The binder covered a patch on a Cache domain-containing protein from Pseudomonadota, running from the edge of a helix, across a strand and along an exposed loop. This surface offered hydrophobic side chains to pack against, several charged residues, and backbone groups available for hydrogen bonding. Every structure and binding outcome described here came from computation, not from experimental measurement.

Target sequence: MGTPEEAQAMSQKAAALVNEKGEEAFGVFAAKDGGFIEKDLYVFCMDLEGNMLSHAVKPDLVGKNLKDFNKYGDHLFQDMIKVASDSGEGWVDYKWPYPGSDEVKDKTSYIIKNDKGFFCGVGAYK

Starting binder sequence: MSFKEYAEELKEIAKKKPSKEPEKEMRRVNKEAVEANAGRRLSPDFKEFARAYNNLIKALGLDY

Predicted structure:
Amino acid sequence: MGTPEEAQAMSQKAAALVNEKGEEAFGVFAAKDGGFIEKDLYVFCMDLEGNMLSHAVKPDLVGKNLKDFNKYGDHLFQDMIKVASDSGEGWVDYKWPYPGSDEVKDKTSYIIKNDKGFFCGVGAYK
Amino acid sequence: MSFKEYAEELKEIAKKKPSKEPEKEMRRVNKEAVEANAGRRLSPDFKEFARAYNNLIKALGLDY
Repeated sequence: MGTPEEAQAMSQKAAALVNEKGEEAFGVFAAKDGGFIEKDLYVFCMDLEGNMLSHAVKPDLVGKNLKDFNKYGDHLFQDMIKVASDSGEGWVDYKWPYPGSDEVKDKTSYIIKNDKGFFCGVGAYK
Repeated sequence: MSFKEYAEELKEIAKKKPSKEPEKEMRRVNKEAVEANAGRRLSPDFKEFARAYNNLIKALGLDY
């Protein structure tokens, strides 16, 4: 399983790629050989209104506004939007399904707001 | 097709009388729009599409 340290490193790499390439980064994040899918680490991106922009594991989330999503007990995306807006980057703890599974696990993601006005994150499962 | 054209398609689905297929059609439109418009998700047209999509989710009584 990926570690929080690995998740933070990938999140920083993802932010750098978005700052460099803008929206072209989304295709790289989704590609199995793009360098942004490793172990159970993957990138997701959301705008500050709560619209999912990119999700490597669940691409059908793109276009949904998840700001008020609370299926697993918290308003996890509200927490992420606040970190991105207030601090620019930071850790958010939440529950999320494990890739390829119905199992909902504890997860921590490092969120980074980029210079394109949205944020991406990479998380480690606990 | 553009996100703007797909947004109009979602609005047309919302006007139809209830059927067993409107959720399936909504999901098809979202998948096609996203695939056809890679690289355009920061645009005002994407935001218009996302509003239409989320309005349709509410109209159909769906959870996320």

The starting binder met this patch with its second and third helices, the loop between them, and its C-terminal tyrosine. Each design was made from, and compared with, the best binder so far, called the parent. Substitutions always refer to the binder.

## Design 1: positions 41 and 42

In this model, Arg41→Ala and Leu42→Tyr appeared to leave the binder far worse at binding the target. Both sat in the connecting loop, where their backbones had hydrogen-bonded to the target's Glu23. Arg41 had packed against target Phe26, Leu53 and Val62 and hydrogen-bonded to the Leu53 backbone, while Leu42 had rested on Glu23, Leu53 and Phe118.

The variant had no reliable bound structure. Alanine lacks arginine's reach and polar tip, and tyrosine may have been too bulky, but their effects could not be separated.

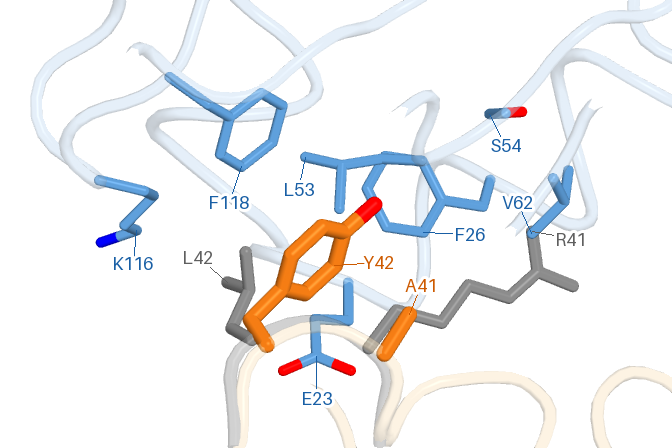
Arg41→Ala and Leu42→Tyr overlaid on the parent's pose, with old side chains in gray, new ones in orange, and target residues including Glu23, Phe26, Leu53 and Phe118 in blue. Here and below, any dashes link polar atoms that lie close in one sampled model; some don't hold up in repeat predictions, and the text doesn't count them.

## Design 2: positions 42 and 46

With Leu42→Ile and Phe46→Trp, the binder was expected to bind much less tightly. Phe46, in the third helix, had lain against the target's Leu53, Val62 and Gly63. Both replacements stayed hydrophobic, yet the variant could not be placed with confidence. Isoleucine branches closer to the backbone and tryptophan has a larger ring system, so shape may have mattered at either site.

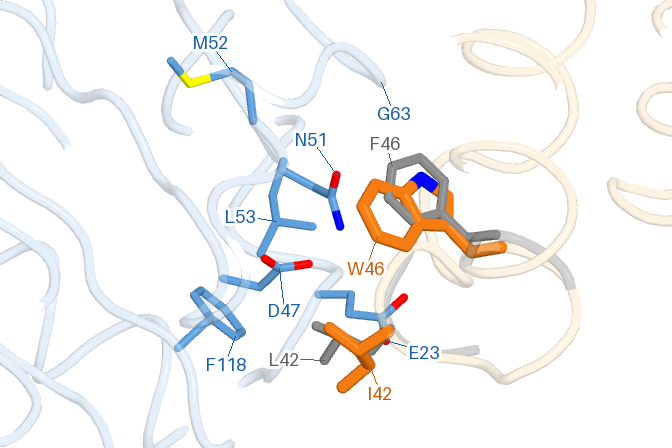
Leu42→Ile and Phe46→Trp near target Glu23, Leu53, Gly63 and Phe118.

## Design 3: positions 30 and 54

Asn30→Phe and Asn54→Ser made predicted binding weaker. Asn30, in the second helix, had hydrogen-bonded to the backbone of target Val62. Asn54, in the third, had bonded to the backbone at Gly63 and Asn65 and packed against Lys64 and Asn65. The new binding mode was uncertain, but phenylalanine's side chain cannot replace such bonds, and serine is probably too short to bridge two backbone sites.

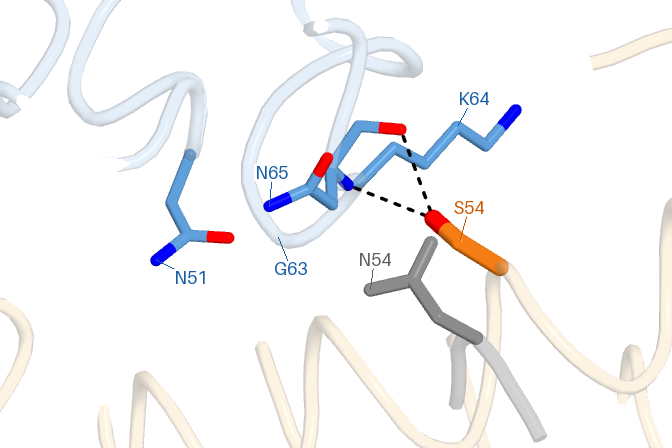
Asn54→Ser beside target Asn51, Gly63, Lys64 and Asn65.

## Design 4: positions 30 and 38

In the model, Asn30→Gln and Ala38→Ile appeared to improve binding. Gln30 kept the hydrogen bond to the target's Val62 backbone, added one to the Pro59 backbone, and packed against Asp60. Glutamine carries the same amide on a longer stem, which plausibly let it reach more of the loop.

Position 38, in the binder's connecting loop, made no lasting contact before or after, although a contribution from it could not be excluded. Both substitutions passed into the new parent.

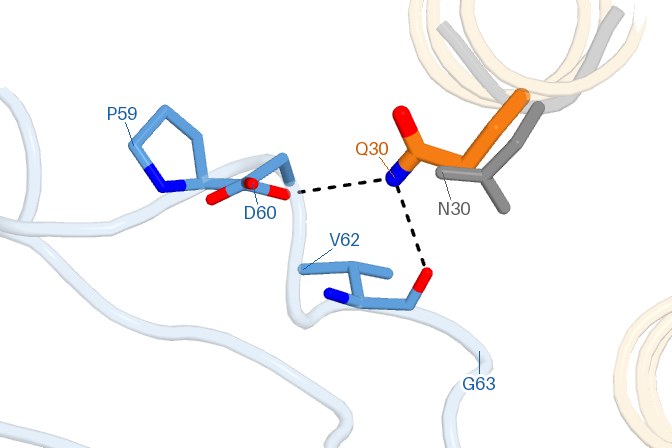
Asn30→Gln beside target Pro59, Asp60, Val62 and Gly63.

## Design 5: positions 46 and 53

With Phe46→Thr and Tyr53→Ile, much looser binding was expected. Both rings had projected from the third helix, with Tyr53 lying over the target's Gly63 and Lys64. No dependable pose emerged. Smaller, β-branched residues would probably cover less of the target, and they are also less suited to a helix.

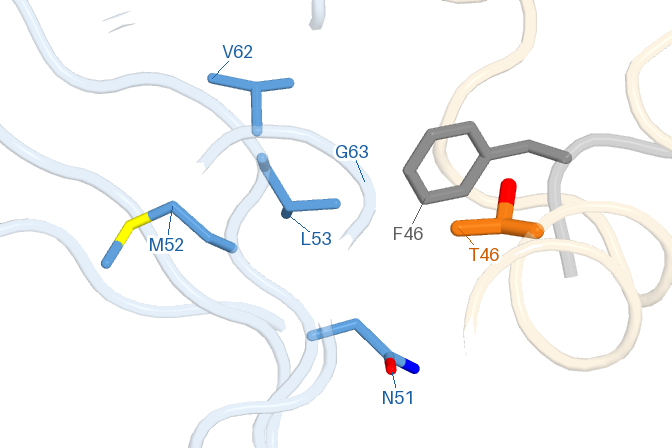
Phe46→Thr near target Leu53, Val62 and Gly63.

## Design 6: positions 24 and 30

Lys24→Arg and Gln30→His, both in the second helix, weakened predicted binding. Position 24 formed no stable contact with either side chain. His30 still touched target Asp60 and bonded to the Val62 backbone, but lost the bond to Pro59, perhaps because a rigid ring could not mimic the flexible amide.

The binder's Phe46 and Asn54 also lost some packing. A new salt bridge from its Arg27 to target Asp60 evidently did not compensate.

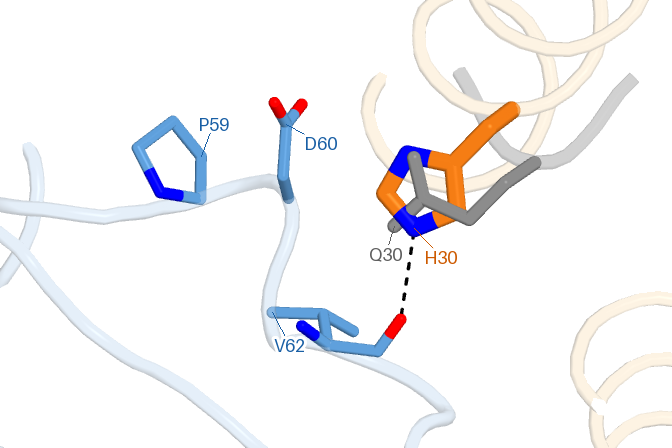
Gln30→His beside target Pro59, Asp60 and Val62.

## Design 7: positions 40 and 47

In this model, Arg40→Glu and Lys47→Leu appeared to leave the binder worse at binding. Lys47, in the third helix, had formed a salt bridge with target Glu49, whereas leucine only grazed Asp47 and Asn51. Loop residue 40 kept its backbone hydrogen bond to target Glu23, but the binder's Leu42 lost its own.

Both substitutions removed positive charge near acidic target residues, a plausible cost. The salt bridge from binder Arg27 to Asp60 appeared here too.

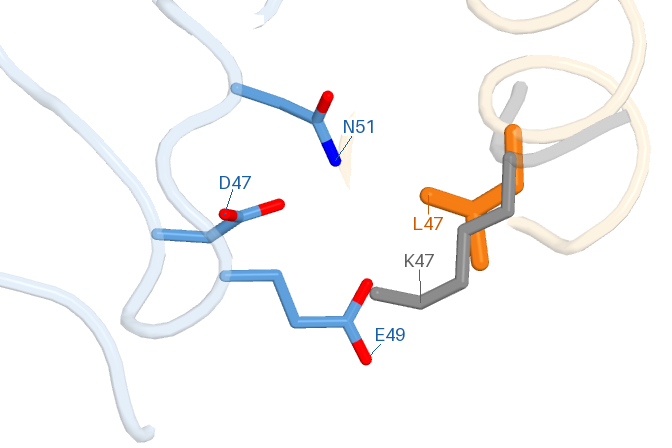
Lys47→Leu near target Asp47, Glu49 and Asn51.

## Design 8: positions 40 and 57

With Arg40→Tyr and Ile57→Gln, the binder was expected to bind less tightly. Tyr40 retained the backbone bond to target Glu23. Ile57, in the third helix, had packed against target Lys64, which glutamine hardly reached.

Nearby, the binder's Tyr53 lost its packing on Gly63, and Asn54 lost both its bond to Gly63 and its packing on Lys64. A hydrophobic partner for the lysine's carbon chain may have steadied this whole stretch.

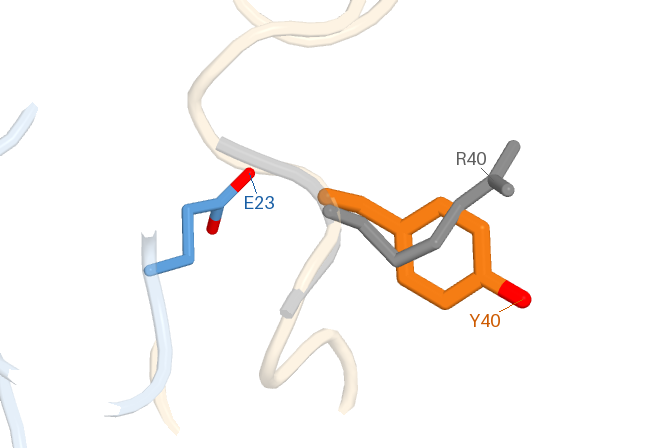
Arg40→Tyr beside target Glu23.

## Design 9: positions 46 and 53

Phe46→Ser and Tyr53→Trp made predicted binding far weaker, and the binder's placement became uncertain. Serine offered almost nothing to replace the ring that had covered target Leu53 and Val62. Whether tryptophan suited the surface over Gly63 and Lys64 could not be judged from this pair.

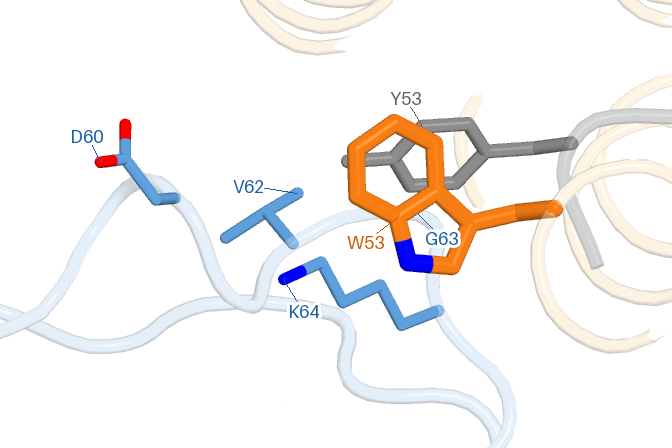
Tyr53→Trp near target Asp60, Val62, Gly63 and Lys64.

## Design 10: positions 30 and 40

In the model, Gln30→Leu and Arg40→Lys appeared to impair binding. Leu30 packed against target Gly63 and Lys64, giving up glutamine's bonds to the Pro59 and Val62 backbone. Lys40 kept the positive charge and the backbone bond to Glu23.

Contacts shifted elsewhere: binder Gly39 gained a backbone bond to Glu23 as Leu42 lost one, and Phe46 slid from target Val62 toward Asn51. The amide at position 30 may have been holding the binder in register.

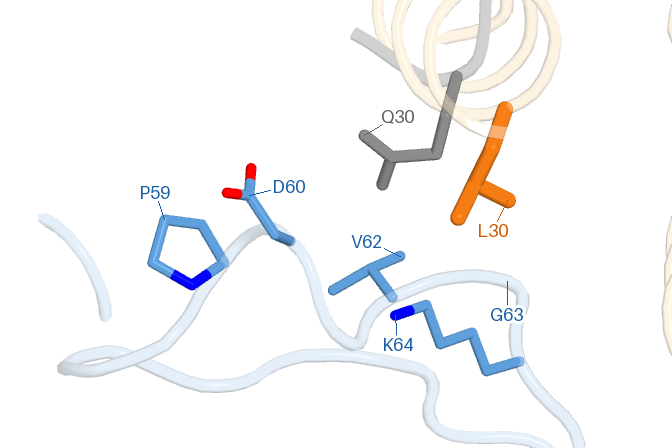
Gln30→Leu beside the target stretch from Pro59 to Lys64.

## Design 11: positions 39 and 59

With Gly39→Ala and Ala59→Lys, the binder was expected to bind more tightly. In the connecting loop, Gly39 had only brushed target Glu23, whereas alanine packed against it, and neighboring Ile38 now met target Phe26. The added methyl group may have filled a gap or stiffened the loop.

Position 59, in the third helix, had no persistent contact in either form. Both substitutions were carried forward.

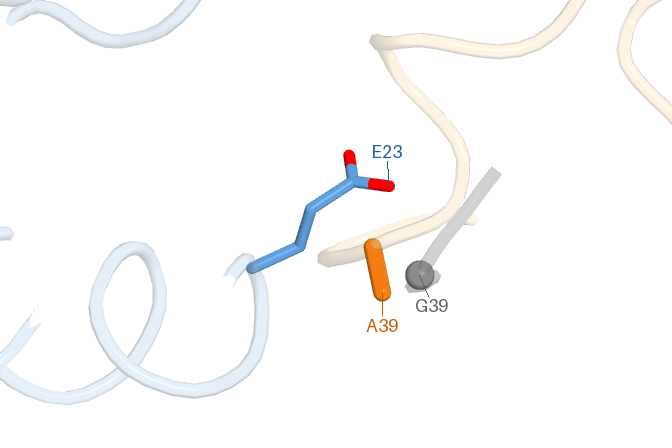
Gly39→Ala beside target Glu23.

## Design 12: positions 50 and 53

Ala50→Ser and Tyr53→Leu, both in the third helix, strengthened predicted binding. Ser50 kept alanine's packing on target Gly63 and added a hydrogen bond to its backbone. Leu53 still covered Gly63 and Lys64, but lacked the bond that tyrosine had by then formed to the Asp60 backbone. The binder's Gln30 took up bonding there, and its Tyr64 gained a bond to the target's Phe69 backbone.

These gains apparently outweighed the loss of Ile38's packing and Lys47's salt bridge, as well as binder Arg27 approaching the similarly charged Lys64 of the target. This design became the parent.

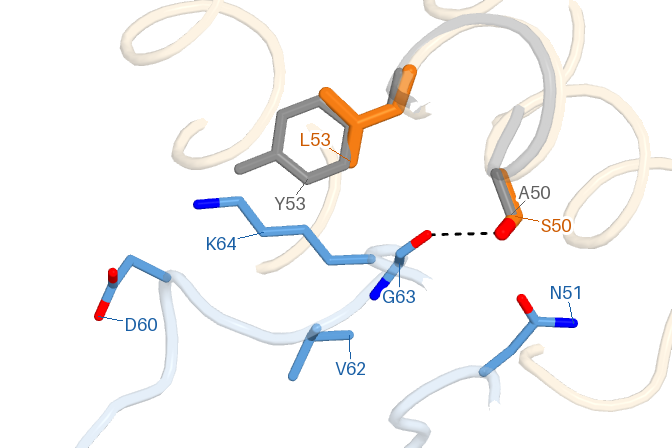
Ala50→Ser and Tyr53→Leu near target Asn51, Asp60, Gly63 and Lys64.

## Design 13: positions 34 and 49

In this model, Val34→Met and Phe49→Tyr appeared to leave the binder far worse at binding. Residue 34, in the second helix, still packed against target Val62, and residue 49, in the third, still skimmed Gly63.

However, the binder's Gln30 lost its bonds to Pro59 and Val62 and its packing on Asp60. The longer methionine, one helical turn away, may have displaced it, or the new hydroxyl may have disturbed the binder's own packing.

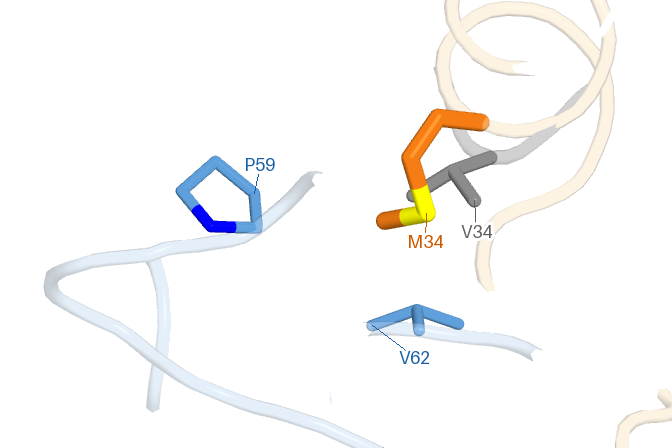
Val34→Met beside target Pro59 and Val62.

## Design 14: positions 34 and 46

With Val34→Ala and Phe46→Asp, the binder was expected to bind far less tightly, and no trustworthy pose was found. Both original side chains had packed against target Val62. Alanine probably left a gap, while aspartate would have brought a charge against a hydrophobic patch.

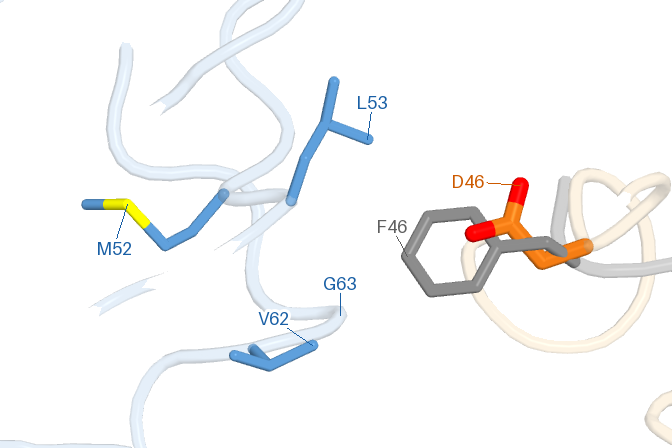
Phe46→Asp overlaid on the parent's pose, near target Met52, Leu53, Val62 and Gly63.

## Design 15: positions 38 and 49

Ile38→Val and Phe49→Lys made predicted binding much weaker, with no well-defined bound arrangement. Ile38 had only lightly touched target Phe26 and Gly27, as Phe49 had Gly63, so the contacts did not explain the result. Phe49 may have supported the binder's own fold.

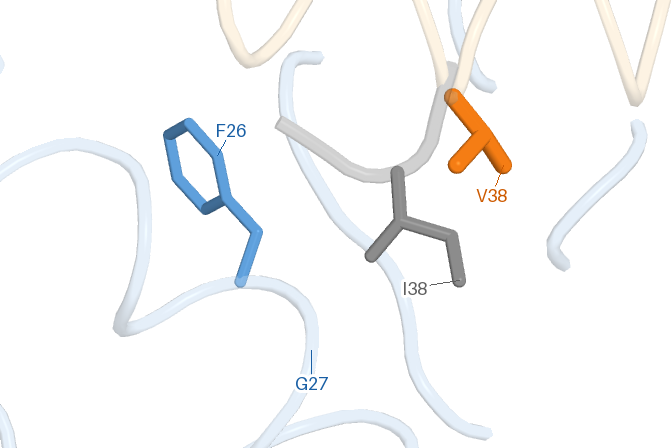
Ile38→Val overlaid on the parent's pose, near target Phe26 and Gly27.

## Design 16: positions 5 and 22

In the model, Glu5→Asp and Pro22→Val appeared to improve binding, and both were kept. These positions, in the first and second helices, had no sustained target contact before or after. The binder's Tyr64 gained packing on target Leu61 and lost its bond to the Phe69 backbone. Any benefit was presumably indirect, as the contacts offered no clear explanation.

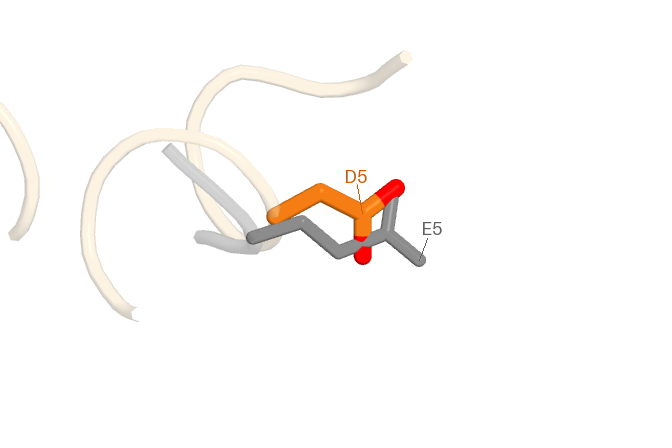
Glu5→Asp, with no target residue close enough to be drawn.

## The resulting binder

Design 16 was the best overall, with a confidently modelled interface and far better predicted binding than the start. It carried Glu5→Asp, Pro22→Val, Asn30→Gln, Ala38→Ile, Gly39→Ala, Ala50→Ser, Tyr53→Leu and Ala59→Lys.

Final binder sequence: MSFKDYAEELKEIAKKKPSKEVEKEMRRVQKEAVEANIARRLSPDFKEFSRALNNLIKKLGLDY

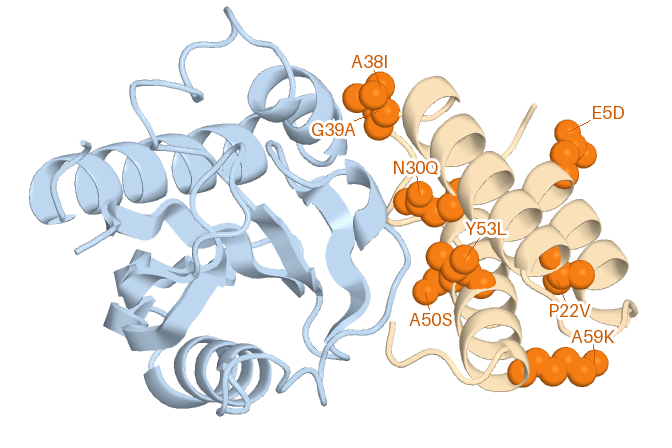
The final complex, with the target in pale blue, the binder in pale orange, and side chains that differ from the start as orange spheres.

## What the target wanted

The predictions favored closely fitting side chains over the target's Phe26, Leu53, Val62 and Phe118, supplied by the binder's Val34, Arg41, Leu42 and Phe46. Along the target's backbone from Pro59 to Asn65, they favored neutral hydrogen-bonding groups of suitable length: Gln30, Ser50 and Asn54. Binder Leu53 and Ile57 provided hydrophobic packing on target Lys64, while Tyr64 covered Leu61, Leu66, Phe69 and Lys71.

The predictions argued against resizing residue 34 or 46, putting a ring or a purely hydrophobic group at 30, and replacing Arg40, Leu42 or the lightly contacting Phe49. Because substitutions always came in pairs, these preferences remained inferences. Overall, the modelled interface favored preserving its hydrophobic center and adding hydrogen bonds to the target's exposed backbone.